# Designing a minibinder for S-phase kinase-associated protein 1-like

The target is S-phase kinase-associated protein 1-like, from the pseudoobscura subgroup.

Target sequence: MQGIALESSDGEVFVVDVKVVNFSKVLRTMLQSSWLVDDGKPVVLSNITGAILRMVLDWIKYHQDDPQDTEAAEKSSELQEWDANFVNVDQDTLFKLIMAAYFLKIKGLVDVTCKAVANSIKGKTTAELREMFNLNEKNASA

Starting binder: MKKLSKKKKKKLKKLKKELEEQFEEAFEQVFKEFKFVFRQMGVGKSDEDIEEIAEILMPLIMDSSQDQIEEDIEKLEKLL

Structure prediction before any mutation:
């Protein structure tokens, strides 16, 4: 079994099939960097906890054998049953999943989590959202 | 070990640039995806409202990602 080691922000190590890099160009690039510098050490994902990384890997494992028409599901306004249950989590967990999906550039997971976020924020104003995320001051010089 | 060849330094610089580009592309893709999904699902009253909502969410994601990139690059540079 060809495995790679990923280490979460809280130090949990996951040995996973190398095929996971097919879902994340960012992981592929980070592994190439680790290969050049310090062979065999885990790829450290300092912004992703072990709980969140496990969810990301579970999502990949479920979807790695998807049929060719996944594209049609992405364009639907509704989540398929498995994905809906997968993201049926509290808001803090959901945002950590978005951060992980965004960071790893896993397009399908970004879509699924974005739809879950949309569901969670329906009917809220932008002022309510800023308060919800504790954006007390906008360092929005961005 | 610490003495990376000139060829190896070139590869590291290219990988650093590639990582930075991948994060920039991911930001644009996630921002577009938020707007598309929010419009599709009726989040927000207008395109301007949808964009503002997406803009509120993006910094939470970007700050963490930029920290990860800087840590990875700093780790690579310390081996120089």
């Amino acid at each position: 079994m060809q495995g790679i080691a990923l280490e979460s922000s809280d130090g949990e190590v996951f040995v996973v099939d190398v095929k996971v890099v097919n879902f994340s160009k960012v992981l592929r690039t980070m592994l190439q960097s680790s290969w050049l510098v310090d062979d065999g050490k885990p790829v450290v994902l300092s912004n992703i906890t072990g709980a969140i990384l496990r969810m990301v890997l579970d999502w990949i494992k479920y979807h790695q054998d998807d049929p060719q028409d996944t594209e049609a599901a992405e364009k639907s306004s509704e989540l398929q049953e498995w994905d809906a249950n997968f993201v049926n989590v509290d808001q803090d967990t959901l945002f950590k999943l978005i951060m992980a999906a965004y960071f790893l550039k896993i397009k399908g997971l970004v879509d699924v989590t974005c739809k879950a976020v949309a569901n969670s924020i329906k009917g809220k104003t932008t002022a309510e959202l800023r308060e919800m995320f504790n954006l007390n001051e906008k360092n929005a010089s961005a | 070990m610490k003495k990376l060849s000139k060829k190896k330094k070139k590869k590291l610089k290219k990988l650093k640039k590639e990582l930075e580009e991948q994060f920039e592309e991911a930001f644009e893709q996630v921002f577009k995806e938020f707007k598309f999904v929010f419009r599709q699902m009726g989040v927000g009253k207008s395109d301007e409202d949808i964009e503002e909502i997406a803009e509120i969410l993006m910094p939470l994601i970007m700050d963490s990602s930029q920290d990860q990139i800087e840590e990875d690059i700093e780790k690579l540079e310390k081996l120089l």

None of these binders has been made or tested, so every structure and binding effect is a computed prediction.

## 1. L57F

With L57F, the predicted complex stays about as strong as before. The binder's Leu57 rests against target Phe133, and the larger phenylalanine also reaches target Val117 and Ile121. This hydrophobic patch seems to accommodate a ring without rewarding it. The starting sequence remains the working design.

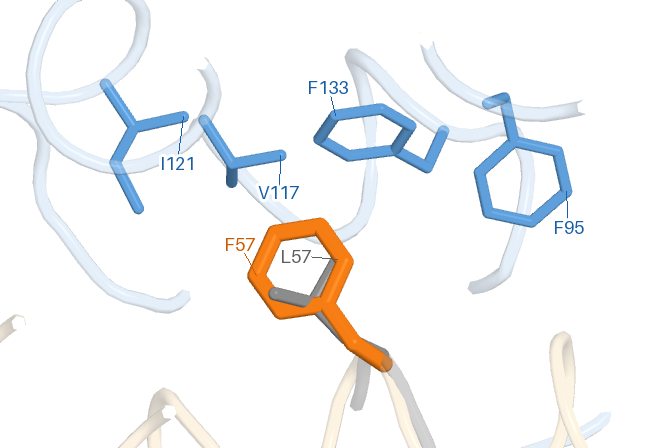
L57F near target Val117, Ile121 and Phe133, with the old side chain gray, the new one orange and target residues blue. Here and below, any dashes link polar atoms that lie close in one sampled model; the text goes by what most predictions agree on, which may be fewer bonds.

## 2. E25R+A26K+V37A

Modeling places E25R+A26K+V37A far below the working design, with no reliable bound arrangement. Originally, binder Glu25 pairs with target Lys105, Ala26 sits against target Tyr102 and Lys105, and Val37 covers target Cys114 and Lys115. Two new positive charges beside a lysine could repel it, while alanine offers less hydrophobic surface than valine.

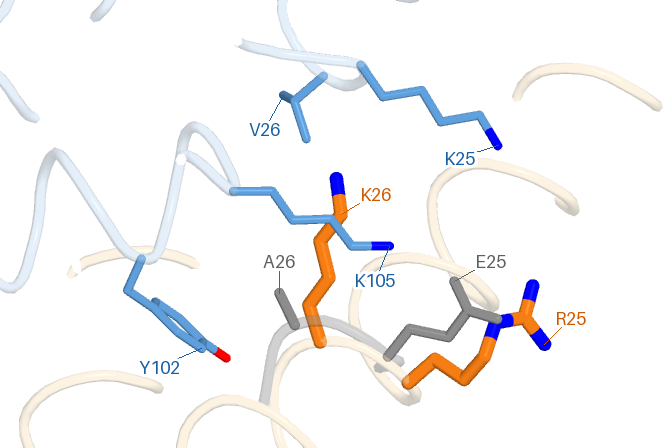
A26K and E25R overlaid on the earlier pose, near target Tyr102 and Lys105.

## 3. F23Y

There is reason to expect that F23Y makes binding much stronger. Tyrosine adds a hydroxyl and keeps the ring's contact with target Phe103, but the whole binder shifts. Its Ala26, Phe27 and Val30 now meet target Phe103, Met99 and Ile98, respectively, while contacts with target Thr29, Leu36 and Val37 disappear. Better seating on the hydrophobic surface may explain the gain. This becomes the working design.

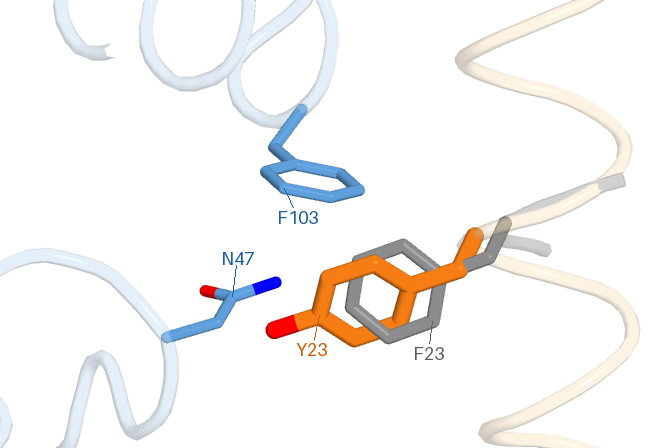
F23Y near target Asn47 and Phe103, with the old binder overlaid on the new pose.

## 4. M41Y+L57Q+Q68E

Modeling suggests that, with M41Y+L57Q+Q68E, the binder loses affinity. Its Tyr41 keeps target Lys115 and Ala118 and adds Asn119, but loses a backbone hydrogen bond to target Lys122. Binder Gln57 only grazes the hydrophobic patch, and Glu68 gives up hydrogen bonds to target Ser9 and the Ser46 backbone. Any of these losses could contribute.

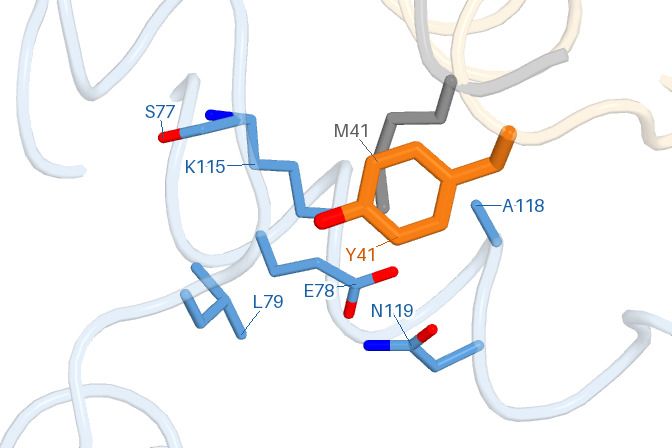
M41Y among target Ser77, Lys115, Ala118 and Asn119.

## 5. V30S+Q40D+L60M

Consider V30S+Q40D+L60M, which is predicted to hurt binding. In a shifted pose, binder Ser30 meets target Tyr102 instead of Ile98, and Met60 keeps target Phe133 but trades Phe95 for Leu135. The binder's Gln40 hydrogen-bonds to the backbone of target Glu74, Lys75 and Ser76. Aspartate loses those bonds, plausibly because it is shorter and lacks the amide donor.

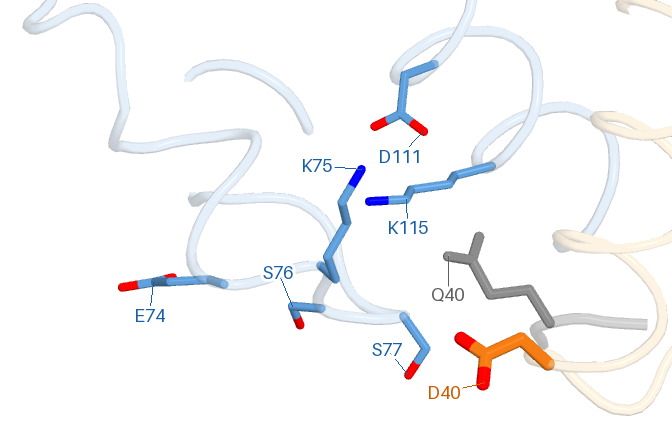
Q40D near target Glu74, Lys75, Ser76 and Ser77.

## 6. E33R+I61V+Q68E

Owing to E33R+I61V+Q68E, the modeled complex weakens. Binder Arg33 replaces a like-charge encounter with target Asp111 by a salt bridge, which looks attractive. However, the binder's smaller Val61 no longer reaches target Ile98, and its Glu68 again loses glutamine's hydrogen bonds. Contacts with target Phe103 also go, so the losses may outweigh the new charge pair.

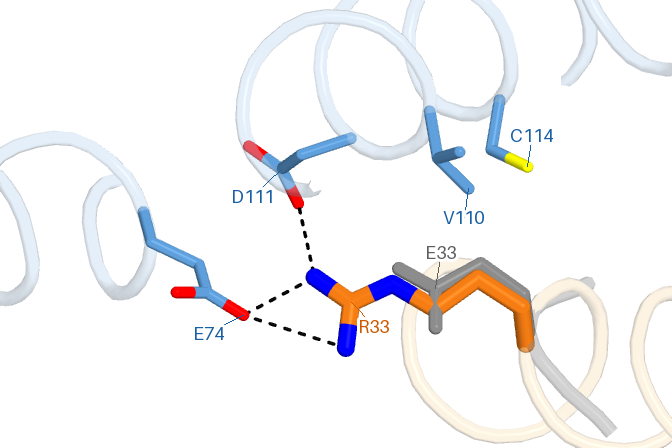
E33R near target Glu74, Val110, Asp111 and Cys114.

## 7. E33K

The calculation places E33K below the working design. Binder Lys33 forms a salt bridge with target Asp111, and binder Glu25 gains one with target Lys105. Meanwhile, the binder's Ala26 leaves target Phe103 and its Ser64 loses hydrogen bonds to target Asp92. Matching a charge is not enough here, perhaps because the fit suffers elsewhere.

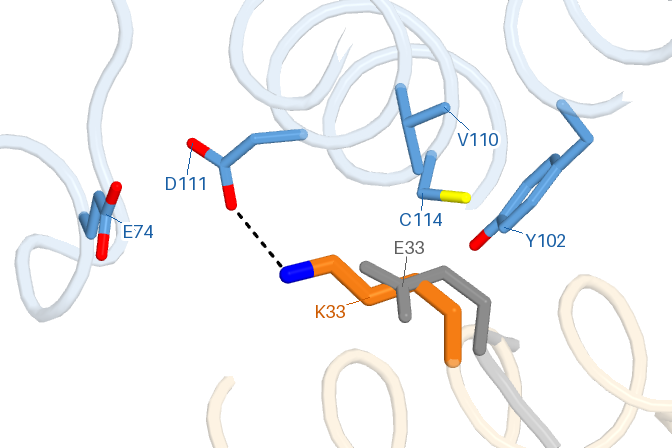
E33K near target Tyr102, Asp111 and Cys114.

## 8. V30I+E33T+E52I

We can expect V30I+E33T+E52I to make binding weaker. Binder Ile30 meets target Tyr102 rather than Ile98, and Thr33 keeps target Cys114 but loses Val110. Replacing binder Glu52 with isoleucine removes a salt bridge to target Arg130 and offers little packing in return. That is a plausible cost, though this design does not isolate it.

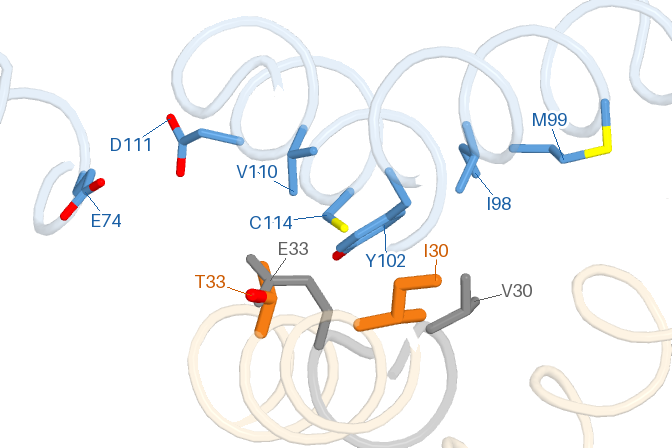
E33T and V30I near target Ile98, Tyr102, Asp111 and Cys114.

## 9. Q68R

Modeling suggests that Q68R costs the binder affinity. Its Gln68 hydrogen-bonds to target Ser9 and the Ser46 backbone, whereas arginine retains only the contact with target Asn47. Binder Ala26, Phe27 and Val30 also lose the contacts gained in design 3. Since glutamate loses the same hydrogen bonds, this site appears to prefer a neutral amide to either charge.

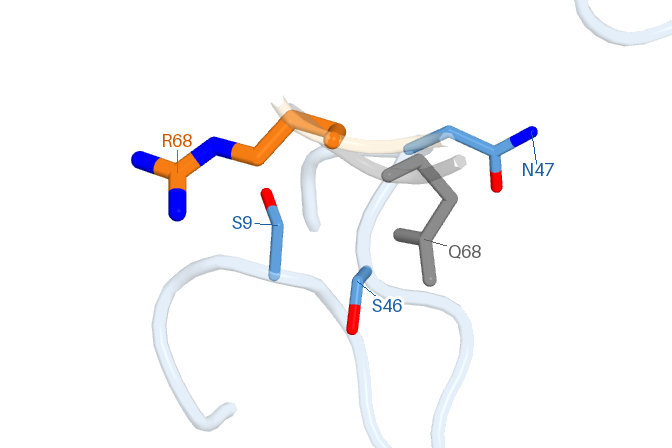
Q68R near target Ser9, Ser46 and Asn47, with the old binder overlaid on the new pose.

## 10. A26L+V43K+L57A

Take A26L+V43K+L57A. It is predicted to hurt binding badly, leaving no dependable pose to inspect. In the working design, binder Ala26 lies against target Tyr102 and Phe103, where leucine may be too bulky. Binder Val43 touches target Ala118, Ile121 and Lys122, an unpromising setting for a positive charge, and L57A trims away hydrophobic surface near target Ile121.

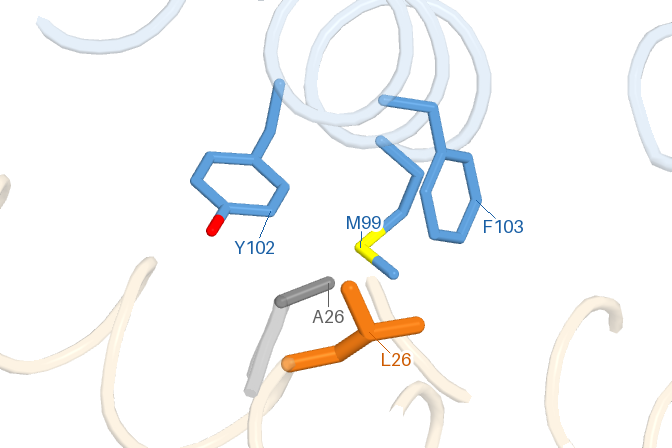
A26L overlaid on the earlier pose, near target Met99, Tyr102 and Phe103.

## 11. A26F+F38K+S64L

With A26F+F38K+S64L, the predicted complex weakens sharply, and the binder cannot be placed with confidence. Crowding at binder position 26 is again a suspect. F38K also puts a charge where a ring covers target Val117, Ala118 and Ile121, while S64L removes a hydroxyl that bonds to target Asp92.

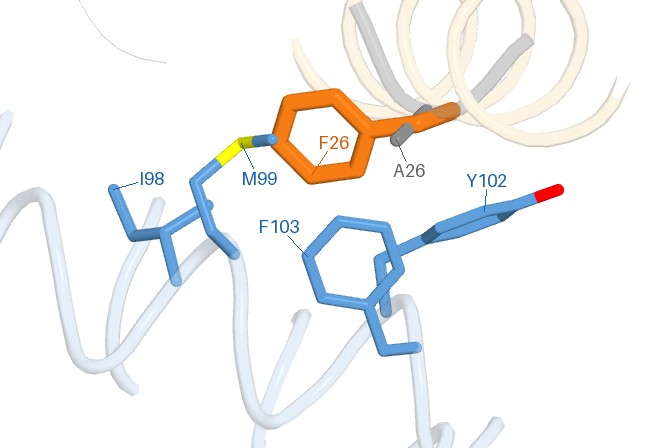
A26F overlaid on the earlier pose, near target Ile98, Met99, Tyr102 and Phe103.

## 12. E25T+F27M+Q29A

The prediction puts E25T+F27M+Q29A below the working design. Binder position 25 makes only glancing contact before and after. The clearer changes are that binder Met27 loses phenylalanine's hold on target Met99, and Ala29 loses glutamine's contact with target Tyr102. Thinner coverage of this target helix probably contributes.

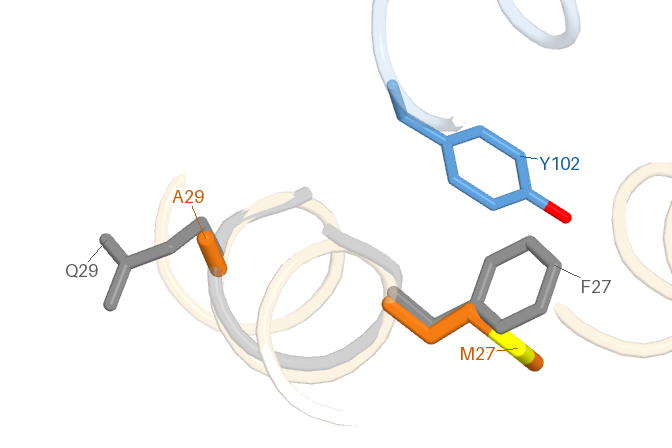
F27M and Q29A near target Tyr102, with the old binder overlaid on the new pose.

## 13. A26G+I56F+L57I

There is reason to expect that A26G+I56F+L57I weakens binding. Without alanine's methyl group, binder Gly26 loses close contact with target Tyr102 and Phe103, and glycine may also loosen the helix. Binder Phe56 and Ile57 both settle on target Phe133, giving up contacts with target Ile121, Thr126, Leu129 and Arg130. The binder's Glu52 also loses its salt bridge.

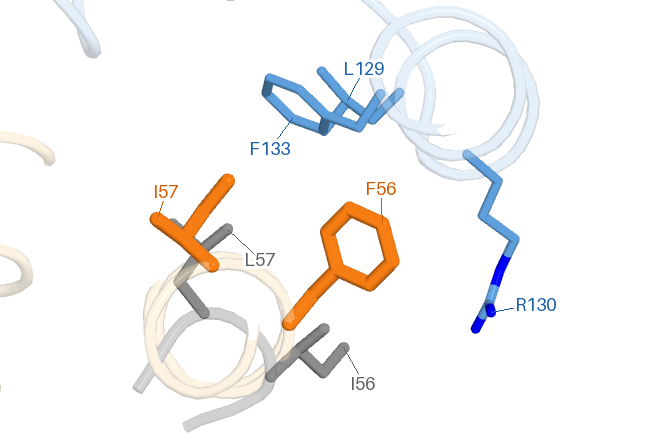
I56F and L57I near target Leu129, Arg130 and Phe133, with the old binder overlaid on the new pose.

## 14. V30I+E33K+L60A

Modeling suggests that, with V30I+E33K+L60A, the binder gains affinity. Its Ile30 spans target Ile98 and Met99, Lys33 forms salt bridges with target Glu74 and Asp111, and Ala60 still touches target Phe95 and Phe133.

E33K fares worse alone, as does V30I in other company, so context matters. The smaller residue at binder position 60 may let the others settle, but no design tests it alone. All three substitutions enter the working design.

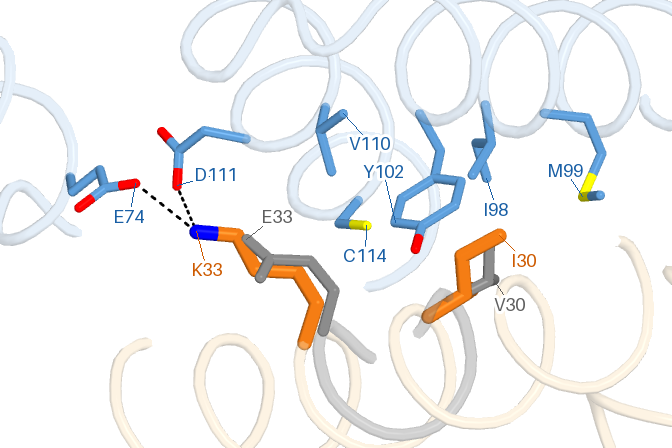
E33K and V30I near target Glu74, Ile98, Met99 and Asp111.

## 15. K16I+L19I+D72N

Let's look at K16I+L19I+D72N. It is predicted to help binding. Binder Asp72 only skims target Ser46 and Asn47, whereas asparagine, which can donate hydrogen bonds, bonds to Asn47 and the Ser46 backbone. Binder Tyr23 also gains a hydrogen bond to target Asn47.

Binder positions 16 and 19 make no lasting target contact before or after. D72N is thus the likeliest contributor, though indirect effects from the isoleucines remain possible. The working design takes all three.

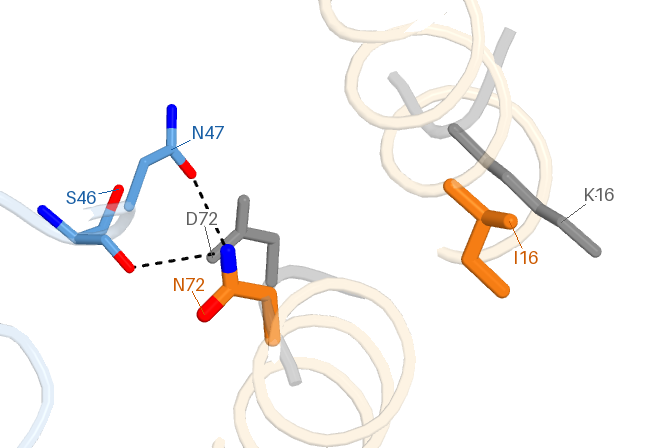
D72N and K16I, shown with target Ser46 and Asn47.

## 16. Q29L+D49E+I61V

Owing to Q29L+D49E+I61V, the modeled complex weakens greatly. Local contacts do not explain this: binder Leu29 still meets target Tyr102, Glu49 still grazes target Thr126, and Val61 keeps target Phe95 and Met99. A possible clue lies elsewhere, as binder Tyr23 loses its hold on target Asn47 and Phe103.

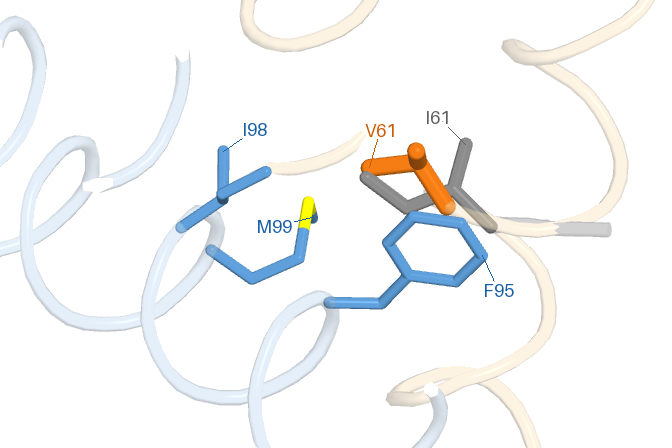
I61V near target Phe95, Ile98 and Met99.

## 17. Q22D+E48K+I61V

Modeling places Q22D+E48K+I61V below the working design. Binder Asp22 stays against target Phe103 but loses the hydrogen bond to target Asn47, as does its neighbor Tyr23. The binder's Lys48 has no consistent target partner, and its Val61 keeps target Phe95 and Met99. Disrupted bonding around target Asn47 may account for the decline.

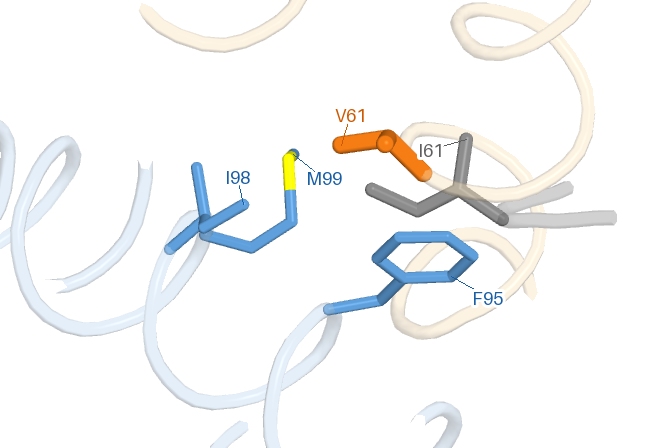
I61V in this design, shown with target Phe95, Ile98 and Met99.

## What this target wants

The best design overall is design 15, predicted to bind far better than the start, with a confidently modeled interface. It carries K16I+L19I+F23Y+V30I+E33K+L60A+D72N.

Final binder: MKKLSKKKKKKLKKLIKEIEEQYEEAFEQIFKKFKFVFRQMGVGKSDEDIEEIAEILMPAIMDSSQDQIEENIEKLEKLL

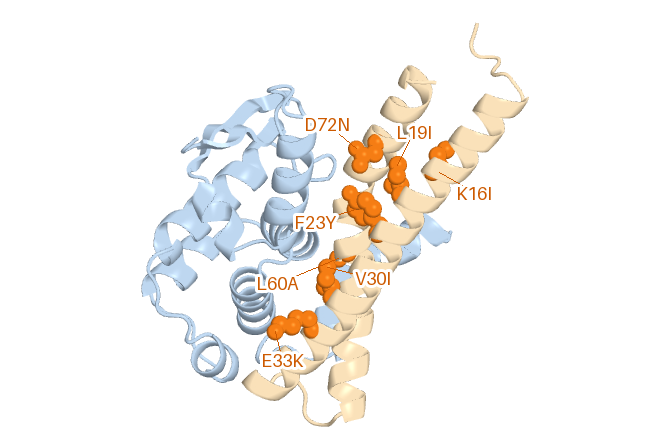
The final complex, with the target pale blue, the binder pale orange and side chains that differ from the start as orange spheres.

The predictions favor a broad hydrophobic face built from both binder helices. On the first, Tyr23, Ala26, Phe27 and Ile30 cover target Ile98, Met99, Tyr102 and Phe103. Tyrosine at 23 is the only gain isolated to one substitution. Binder Phe34, Val37, Phe38, Met41 and the loop's Val43 extend this face along target Cys114 to Lys122. On the second helix, Ile53, Ile56, Leu57, Ala60 and Ile61 supply aliphatic side chains around target Phe95, Leu129 and Phe133.

Around that core, the predictions favor neutral hydrogen-bonding groups: binder Gln22, Gln68 and Asn72 at the patch formed by target Ser9, Ser46 and Asn47, binder Gln40 at the backbone of target Glu74 and Lys75, and binder Ser64 at target Asp92. Binder Glu52 pairs with target Arg130. Binder Lys33 pairs with target Asp111, but is favored only alongside V30I+L60A.

The predictions argue against a charge at binder position 68. More tentatively, because these substitutions come in combinations, they discourage enlarging or shrinking binder Ala26, shortening Ile61 to valine, and putting polar or charged side chains at binder positions 30, 38, 43 and 57.